Scientist: One lysine on this target is surrounded by two aspartates and a tryptophan from the starting antibody Fv. The target is a bacterial HTH hxlR-type domain-containing protein, with this sequence: MIYNKKALFLYHVSFSIVGVKEGSILSKVDSINQECPMEIALNLLSGKWRLKILYYLLKGESIHFNQLQRLLGDITTKVLTAQLRILEEAGIVSRVVYDESPIRVKYSMTDTGKTLIPLMTELCNWGKTYKKSRL

The antibody starts as: VH: QVQLVQSGAEVKKPGASVKVSCKAFGYTFTDDDIHWVRQAPGQGLEWVGWIDPFDGLTNYAQKFQGRVTMTRDTSISTAYMELSRLRSDDTAVYYCARSENFDRALDIWGQGTMVTVSS VL: DIQMTQSPSSVSASVGDRVTIACRASESIFKFLNWYQQRPGKAPQLLIYAASKLQSGVPSRFSGSGSGTDFTLTINSLQPEDFATYYCQQGYSGKPTFGGGTKLEIK

Co-folded model of the target and the binder:
């Protein structure tokens, strides 16, 4: 039953799609076992804004909502709030309330979220190399 | 070759400000963070802050918050550190250094700029 | 802030000796620990990053180990050019901090 990692990934994606279409057969076991490790990571990183949010949070210690919104550009408050909630629910980001005057709410990476640093580093390295090769 | 070249030594009186420059060569200036690290005579290394030249985002050590400002001019590949309300214990060599990645390893250092604060 | 403690503060050794320098973080920094060498009158130079990865151009007699809070720099078979001050630095937090340094002197 064990294929190489590429074949196993494709198998898991196909099973998820088929399982959704066959509503009567969708099972608890299928939903858990059909997420390959790469798909789990990509679900946390993918989307128009998610990777940029993680980038800024990994660079800084903590960032105010409005500062993060300015850094991202044309993102709406509603969209940024939703993205931060997704990351918070995944245990990647936390809200931190500072006892300042006025009281400040900041977002920062959790210890779990910081384990993304080696992955993000390798992604950046690959991107820099790829950019140089296209020039 | 990749290098960072800093402005020359400064002598200042207490209460003044100093602005040190750090010009980058041999790499894309906006790709990597610039850190500032100081070393008082006979003492160890002390991190002051960093700037991301791409967007100007900064982070400062708490003891310098409110006295340090880091800026950059991307058109001349130059980072700046300005320290205000100088005291005699700000006398140090100030280094700029580059970090390429989130591990914040400082792989390229400037030659250092001596800032002397004396009455 | 994450405090970095180096020991010893100084060590005397002879050419050919093996020297070990310790660095301890006040909280887990995983493997985000970097080592620097500073010769008198010179800027620091990166030796080791990510706890154990050798920077390009650094001799293989240098090695680093550790994770979490306890880290070690080892220099096998000391050479005359290795007499310098060594610093550890955490790169885990958005506010990096340095250890106090270890001065390596000729015996």
């Amino acid at each position: 039953m064990i294929y190489n990692k590429k074949a196993l990934f494709l198998y898991h994606v196909s099973f998820s799609i088929v399982g959704v279409k066959e509503g009567s057969i969708l099972s608890k076991v299928d939903s858990i076992n059909q997420e390959c490790p790469m798909e789990i990571a990509l679900n946390l990183l993918s989307g128009k804004w998610r990777l940029k949010i993680l980038y800024y949070l990994l660079k800084g210690e903590s960032i105010h909502f409005n500062q993060l919104q300015r850094l991202l550009g044309d993102i709406t408050t509603k969209v940024l709030t939703a993205q931060l909630r997704i990351l918070e629910e995944a245990g990647i980001v936390s809200r931190v309330v500072y006892d300042e005057s006025p009281i400040r709410v900041k977002y920062s990476m959790t210890d779990t979220g910081k384990t993304l640093i080696p992955l993000m580093t390798e992604l950046c390295n690959w991107g820099k190399t790829y950019k140089k090769s296209r020039l | 070759q990749v290098q960072l070249v800093q402005s020359g030594a400064e002598v200042k009186k207490p209460g003044a400000s100093v602005k040190v420059s750090c010009k980058a060569f041999g790499y894309t200036f906006t790709d990597d963070d610039i850190h500032w690290v100081r070393q008082a005579p006979g003492q160890g290394l002390e991190w002051v802050g960093w700037i991301d030249p791409f967007d100007g985002l900064t982070n400062y050590a708490q003891k310098f918050q409110g006295r340090v400002t880091m800026t950059r001019d991307t058109s001349i590949s130059t980072a700046y550190m300005e320290l205000s309300r100088l005291r005699s214990d700000d006398t140090a060599v100030y280094y700029c250094a580059r970090s390429e990645n989130f591990d914040r390893a400082l792989d390229i250092w400037g030659q250092g700029t001596m800032v002397t604060v004396s009455s | 802030d994450i405090q970095m403690t180096q020991s010893p503060s100084s060590v005397s050794a002879s050419v050919g000796d093996r020297v070990t320098i310790a660095c301890r973080a006040s909280e887990s920094i995983f493997k985000f620990l970097n080592w620097y060498q500073q010769r008198p009158g010179k800027a620091p130079q990166l030796l080791i990053y990510a706890a154990s990865k050798l920077q390009s151009g650094v001799p293989s007699r240098f090695s680093g180990s550790g994770s979490g809070t306890d880290f070690t720099l080892t220099i096998n078979s000391l050479q005359p050019e290795d007499f310098a001050t060594y610093y550890c630095q955490q790169g885990y937090s958005g506010k990096p901090t340095f250890g106090g340094g270890t001065k390596l002197e000729i015996k």

How does it sit around that lysine?

Colleague: That is Lys59, in a target helix. Numbering is sequential along each chain, and residues without a VH or VL label belong to the target. VH Asp33 and VH Asp52 form salt bridges with Lys59, while VH Trp50 lies against it. These structures and the binding effects that follow are plausible, but they are computed rather than measured.

Scientist: What happens with VH Asp31Trp in CDR-H1 and VH Asp52Phe in CDR-H2?

Colleague: Predicted affinity rises sharply, and this mutant becomes the reference, the design that further swaps build on. VH Trp31 gives up a salt bridge to Lys131 but lies along Lys128, Lys131 and Lys132. VH Phe52 trades a hydrogen bond to Tyr55 and a salt bridge to Lys59 for packing against both. The rings probably suit the lysines' long hydrocarbon stems, though neither swap can take sole credit.

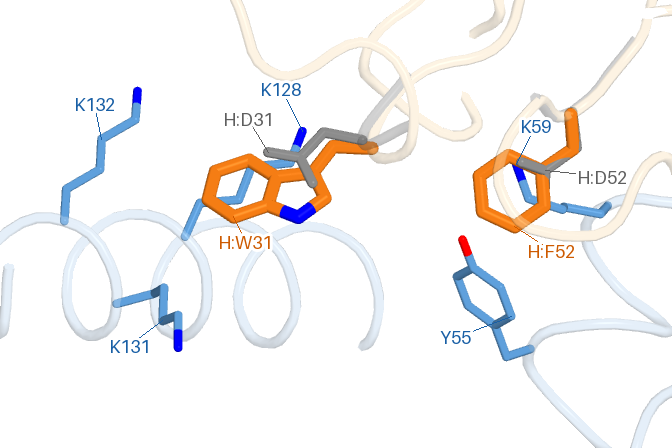
VH Asp31Trp and VH Asp52Phe with Tyr55, Lys59, Lys128, Lys131 and Lys132, showing old side chains in gray, new ones in orange and target residues in blue. In every panel, a dashed line is a polar contact in that particular model; the description keeps to bonds found in a majority of the models.

Scientist: And VH Leu57Phe in CDR-H2 with VL Tyr92Leu in CDR-L3?

Colleague: The pair is predicted to improve binding, so both join the reference. VH Leu57 touches Tyr56 and Leu71, whereas phenylalanine also reaches Lys59, Gly60 and Ile63. VL Leu92 loses the tyrosine's hydrogen bond to Asp111 and only grazes Lys114 and Ile117. The ring's wider coverage may outweigh that loss.

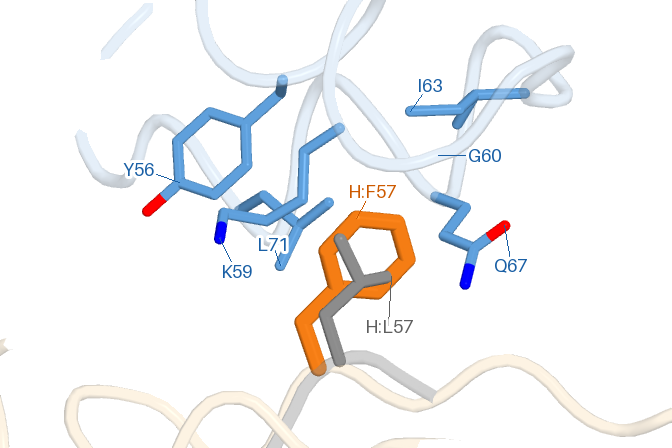
VH Leu57Phe with Tyr56, Lys59, Gly60, Ile63 and Leu71.

Scientist: What about VH Phe102Pro, in CDR-H3?

Colleague: The modelled interaction gets much weaker, and the reference stands. The phenylalanine rests against Tyr55, Leu58, Lys59, Ile117 and Met120, a largely hydrophobic patch. The mutant cannot be placed reliably, so lost packing or a loop distorted by proline are only guesses.

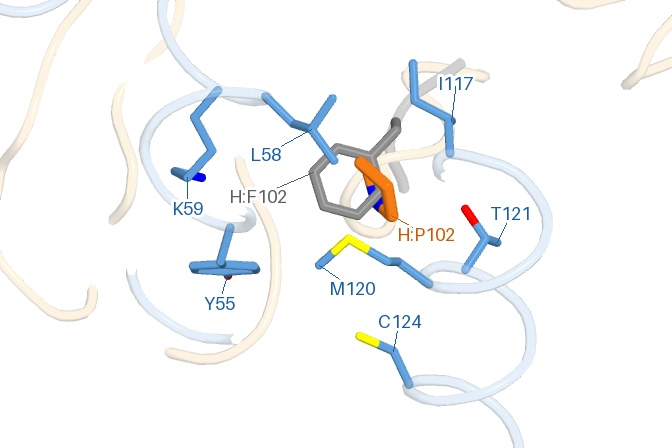
VH Phe102Pro with Tyr55, Leu58, Lys59, Ile117 and Met120.

Scientist: How does VL Ser93Thr in CDR-L3 fare?

Colleague: Predicted affinity is essentially unchanged, and the swap is not kept. Neither side chain holds a consistent contact with the target, so the extra methyl probably has nothing to engage.

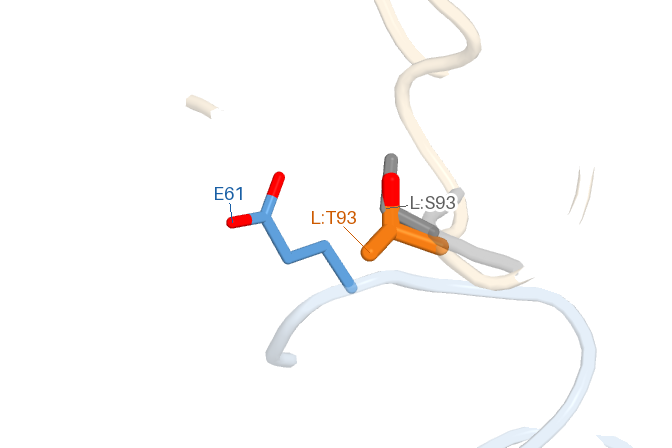
VL Ser93Thr with Glu61.

Scientist: And its neighbour, VL Leu92Ile?

Colleague: The modelled interaction stays about level, so leucine remains. Isoleucine sits more firmly against Lys114, while VH Asp55 loses its packing with Tyr56. The two similar hydrophobic side chains seem interchangeable here.

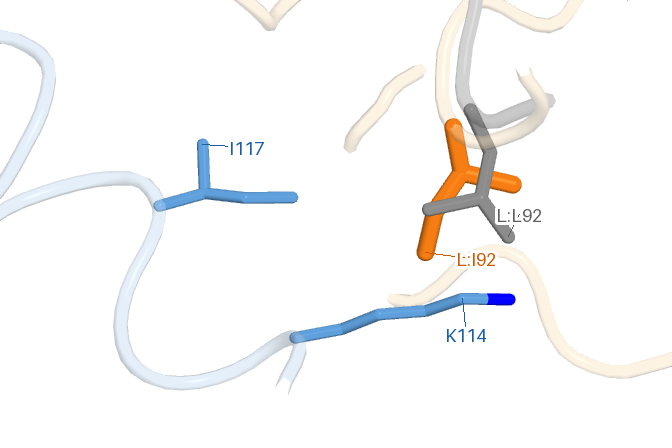
VL Leu92Ile with Lys114 and Ile117.

Scientist: What does VH Trp50Ala in CDR-H2 do?

Colleague: It is predicted to weaken binding, so tryptophan stays. The large ring lies against Lys59, while alanine makes no lasting contact, presumably leaving that side of the lysine uncovered.

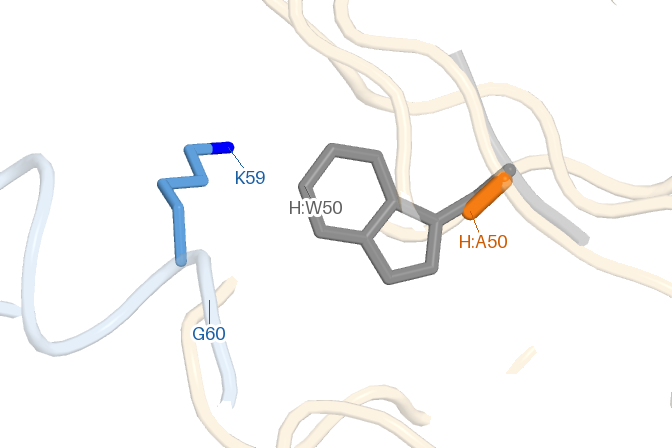
VH Trp50Ala with Lys59 and Gly60.

Scientist: Suppose VH Trp31Asp comes with VH Phe57Leu?

Colleague: Predicted affinity falls steeply, and both rings stay. VH Asp31 regains its salt bridge to Lys131 but loses Lys132, and VH Leu57 holds only Leu71. The restored charge pair apparently cannot replace the lost surface, though each swap's share is unknown.

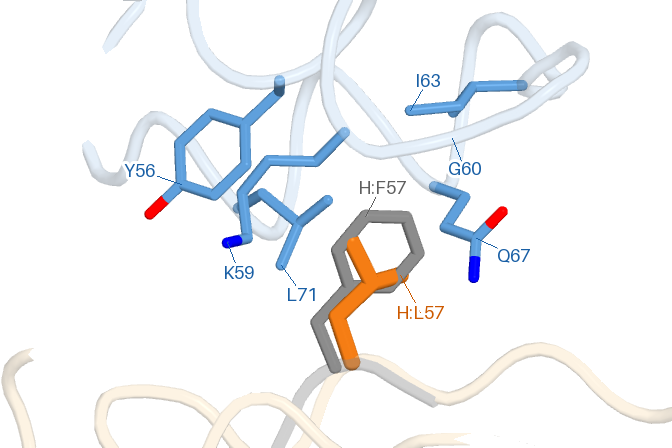
VH Phe57Leu with Tyr56, Lys59, Gly60, Ile63 and Leu71.

Scientist: What about VH Asp33Tyr in CDR-H1?

Colleague: That is predicted to impair binding severely, and it is dropped. Tyrosine still touches Lys59, but the salt bridge is gone. VH Phe52 also loses Tyr55, and VH Asp55 loses its hydrogen bond to Tyr56. With rings already around it, Lys59 may need this remaining charge partner, and the added bulk may displace CDR-H2.

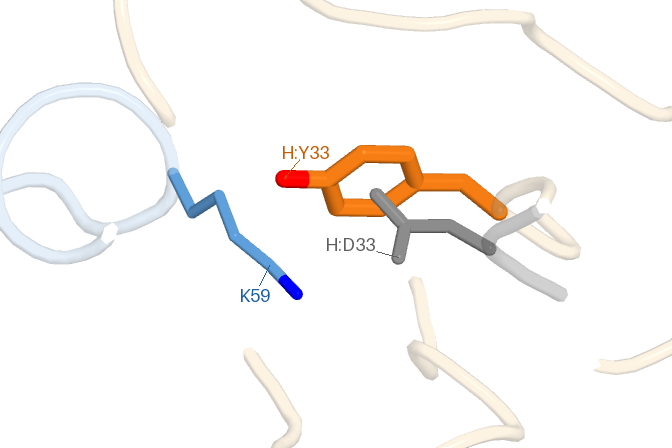
VH Asp33Tyr with Lys59.

Scientist: And VH Asp55Tyr with VH Phe57Tyr, both in CDR-H2?

Colleague: The modelled interaction gets far weaker, so neither is kept. VH Tyr55 leans on Tyr56 and Leu71 but lacks the aspartate's hydrogen bond, and VH Tyr57 loses Tyr56 and Lys59. Contacts with Lys132 and Ile117 also slip, despite a new salt bridge from VH Glu100 to Lys128. Two tyrosines may crowd this loop.

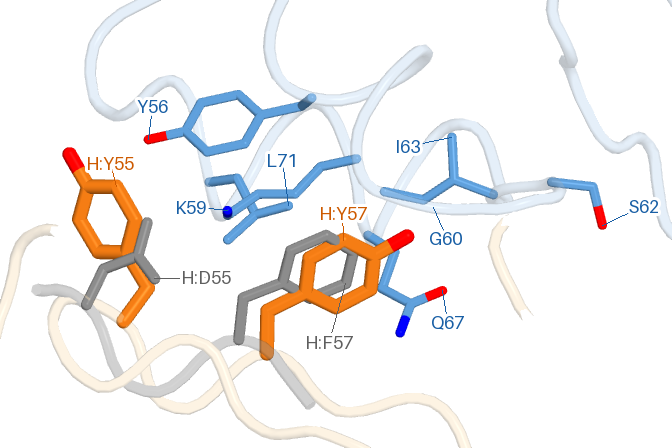
VH Asp55Tyr and VH Phe57Tyr with Tyr56, Lys59, Gly60, Ile63 and Leu71.

Scientist: How does VH Phe102Leu fare?

Colleague: It is predicted to strengthen binding, and this mutant is the new reference. Leucine keeps Tyr55, Leu58 and Lys59 but no longer reaches Ile117 or Met120. The contacts alone don't explain the gain, though a smaller hydrophobic side chain might fit with less strain.

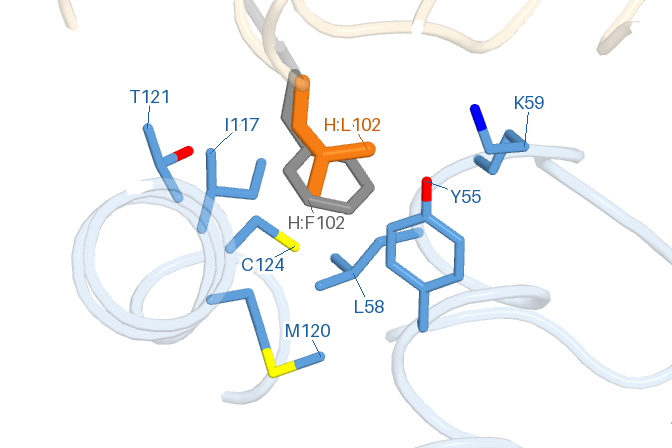
VH Phe102Leu with Tyr55, Leu58, Lys59, Ile117 and Met120.

Scientist: What about VH Trp50Asp together with VL Gly94Gln in CDR-L3?

Colleague: Predicted affinity falls a long way, leaving the reference as it is. Where glycine only brushes the target, glutamine hydrogen-bonds to the target backbone at Leu57, Leu58 and Gly60, and VL Lys95 gains a salt bridge to Glu61. But VH Asp50 loses the tryptophan's hold on Lys59 and Gly60, and VH Leu102 and VH Arg104 both lose contacts with Lys59. The new polar bonds seem a poor exchange for the enclosure around that lysine.

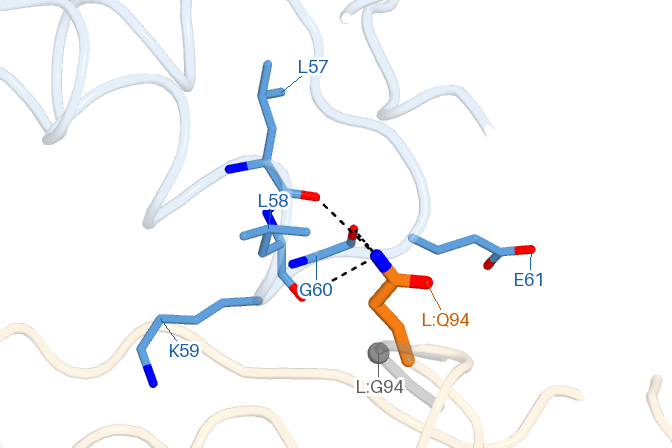
VL Gly94Gln with the target's Leu57, Leu58, Lys59, Gly60 and Glu61.

Scientist: And VH Phe52Asp with VH Phe57Leu?

Colleague: Together they are predicted to weaken binding greatly, so both phenylalanines remain. VH Asp52 recovers its salt bridge to Lys59 but loses Tyr55, while VH Leu57 again touches only Leu71. This suggests that aromatic coverage from the pair is worth more than a second acid on Lys59.

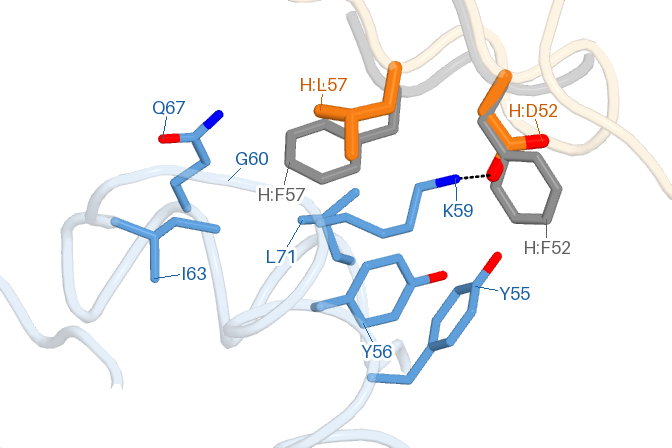
VH Phe52Asp and VH Phe57Leu with Tyr55, Tyr56, Lys59, Ile63 and Leu71.

Scientist: What does VL Lys95Pro in CDR-L3 do?

Colleague: The modelled interaction gets weaker, and lysine stays. Either residue only skims Glu61, so direct contacts explain little. VL Phe30 does lose Asp111, hinting that proline shifts the neighbouring loops.

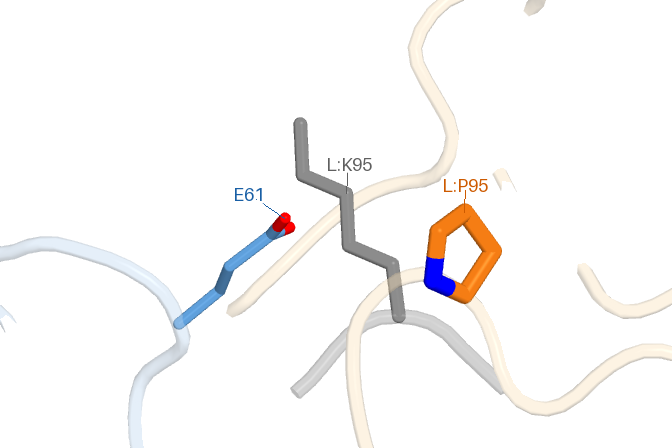
VL Lys95Pro with Glu61.

Scientist: How about VL Phe32Leu in CDR-L1 with VL Lys95Arg?

Colleague: Predicted affinity holds steady, and neither is adopted. Leucine meets Ile117 as phenylalanine does, and arginine is as marginal at Glu61 as lysine. Both swaps preserve the general chemistry, which may be enough here.

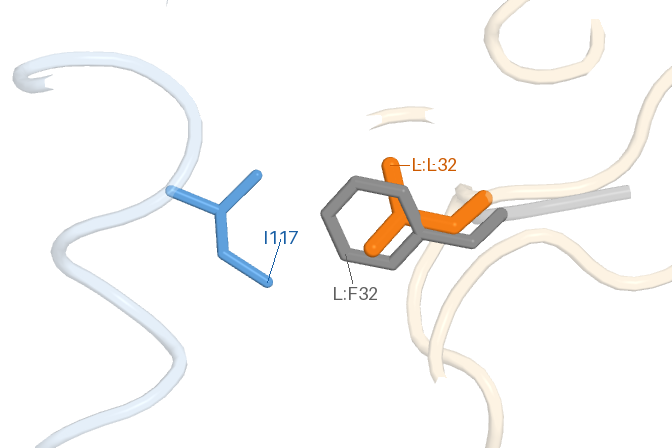
VL Phe32Leu with Ile117.

Scientist: And VH Asp33Phe with VH Leu102Phe?

Colleague: This mutant is predicted to impair binding heavily and is set aside. Its placement is too uncertain to read contacts from. VH Phe33 cannot form the aspartate's salt bridge to Lys59, and VH Leu102Phe undoes an earlier predicted gain, so both probably contribute.

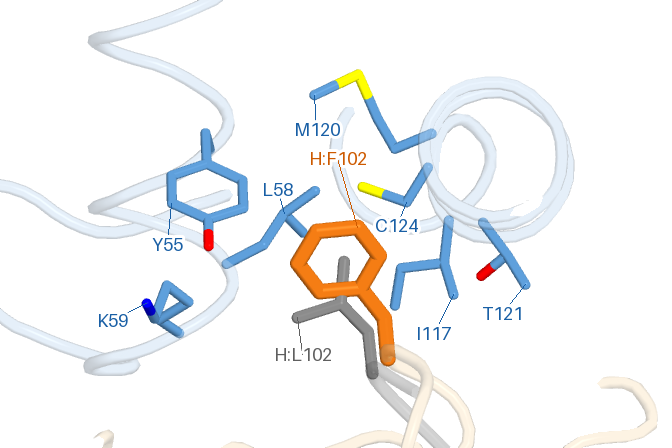
VH Leu102Phe with Tyr55, Leu58, Lys59, Ile117 and Met120.

Scientist: What happens with VL Leu92Asp?

Colleague: Predicted affinity falls, so leucine is retained. In the current reference it rests against Lys114, whereas aspartate hardly reaches that residue and forms no salt bridge. This position probably faces the lysine's hydrocarbon stem rather than its charged tip.

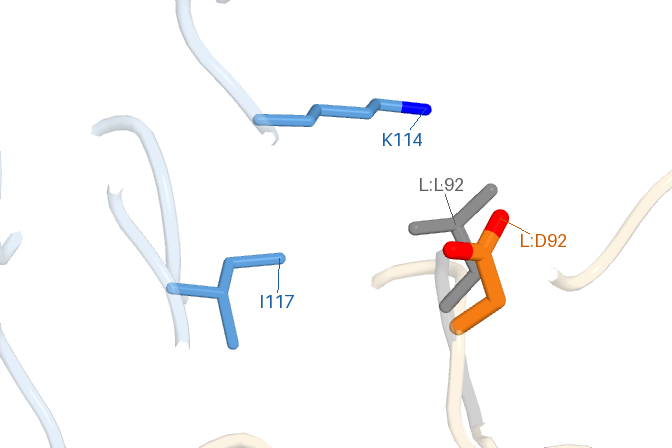
VL Leu92Asp with Lys114 and Ile117.

Scientist: Which design comes out best overall?

Colleague: The one carrying VH Asp31Trp, VH Asp52Phe, VH Leu57Phe, VH Phe102Leu and VL Tyr92Leu. Its predicted binding is far stronger than the starting antibody's, and its interface is modelled with confidence. Its sequence is: VH: QVQLVQSGAEVKKPGASVKVSCKAFGYTFTWDDIHWVRQAPGQGLEWVGWIFPFDGFTNYAQKFQGRVTMTRDTSISTAYMELSRLRSDDTAVYYCARSENLDRALDIWGQGTMVTVSS VL: DIQMTQSPSSVSASVGDRVTIACRASESIFKFLNWYQQRPGKAPQLLIYAASKLQSGVPSRFSGSGSGTDFTLTINSLQPEDFATYYCQQGLSGKPTFGGGTKLEIK

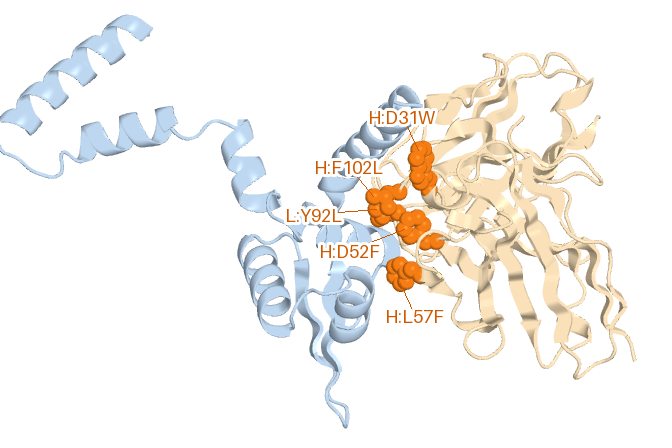
The whole final complex, with the target in pale blue, the antibody in pale orange and side chains that differ from the start as orange spheres.

Scientist: So what does this target want from a binder?

Colleague: The predictions favor enclosing Lys59 with one acid, VH Asp33, and hydrophobic side chains: VH Trp50, VH Phe52, VH Phe57 and VH Leu102. They also favor VH Trp31 across Lys128, Lys131 and Lys132, although the evidence for the rings at VH 31, 52 and 57 comes from paired swaps. The best design keeps polar links from VH Asp32 to Lys128, VH Asp55 to Tyr56, and VH Arg104 to the backbone of Leu58 and Lys59. VL appears to tolerate conservative swaps, with leucine or isoleucine suiting VL 92.

The predictions argue against rings at VH 33, small residues at VH 50, paired tyrosines at VH 55 and 57, and proline at VH 102 or VL 95. Nor do they favor giving every lysine an acid, since much of this site seems better met by hydrophobic side chains lying along the lysine stems.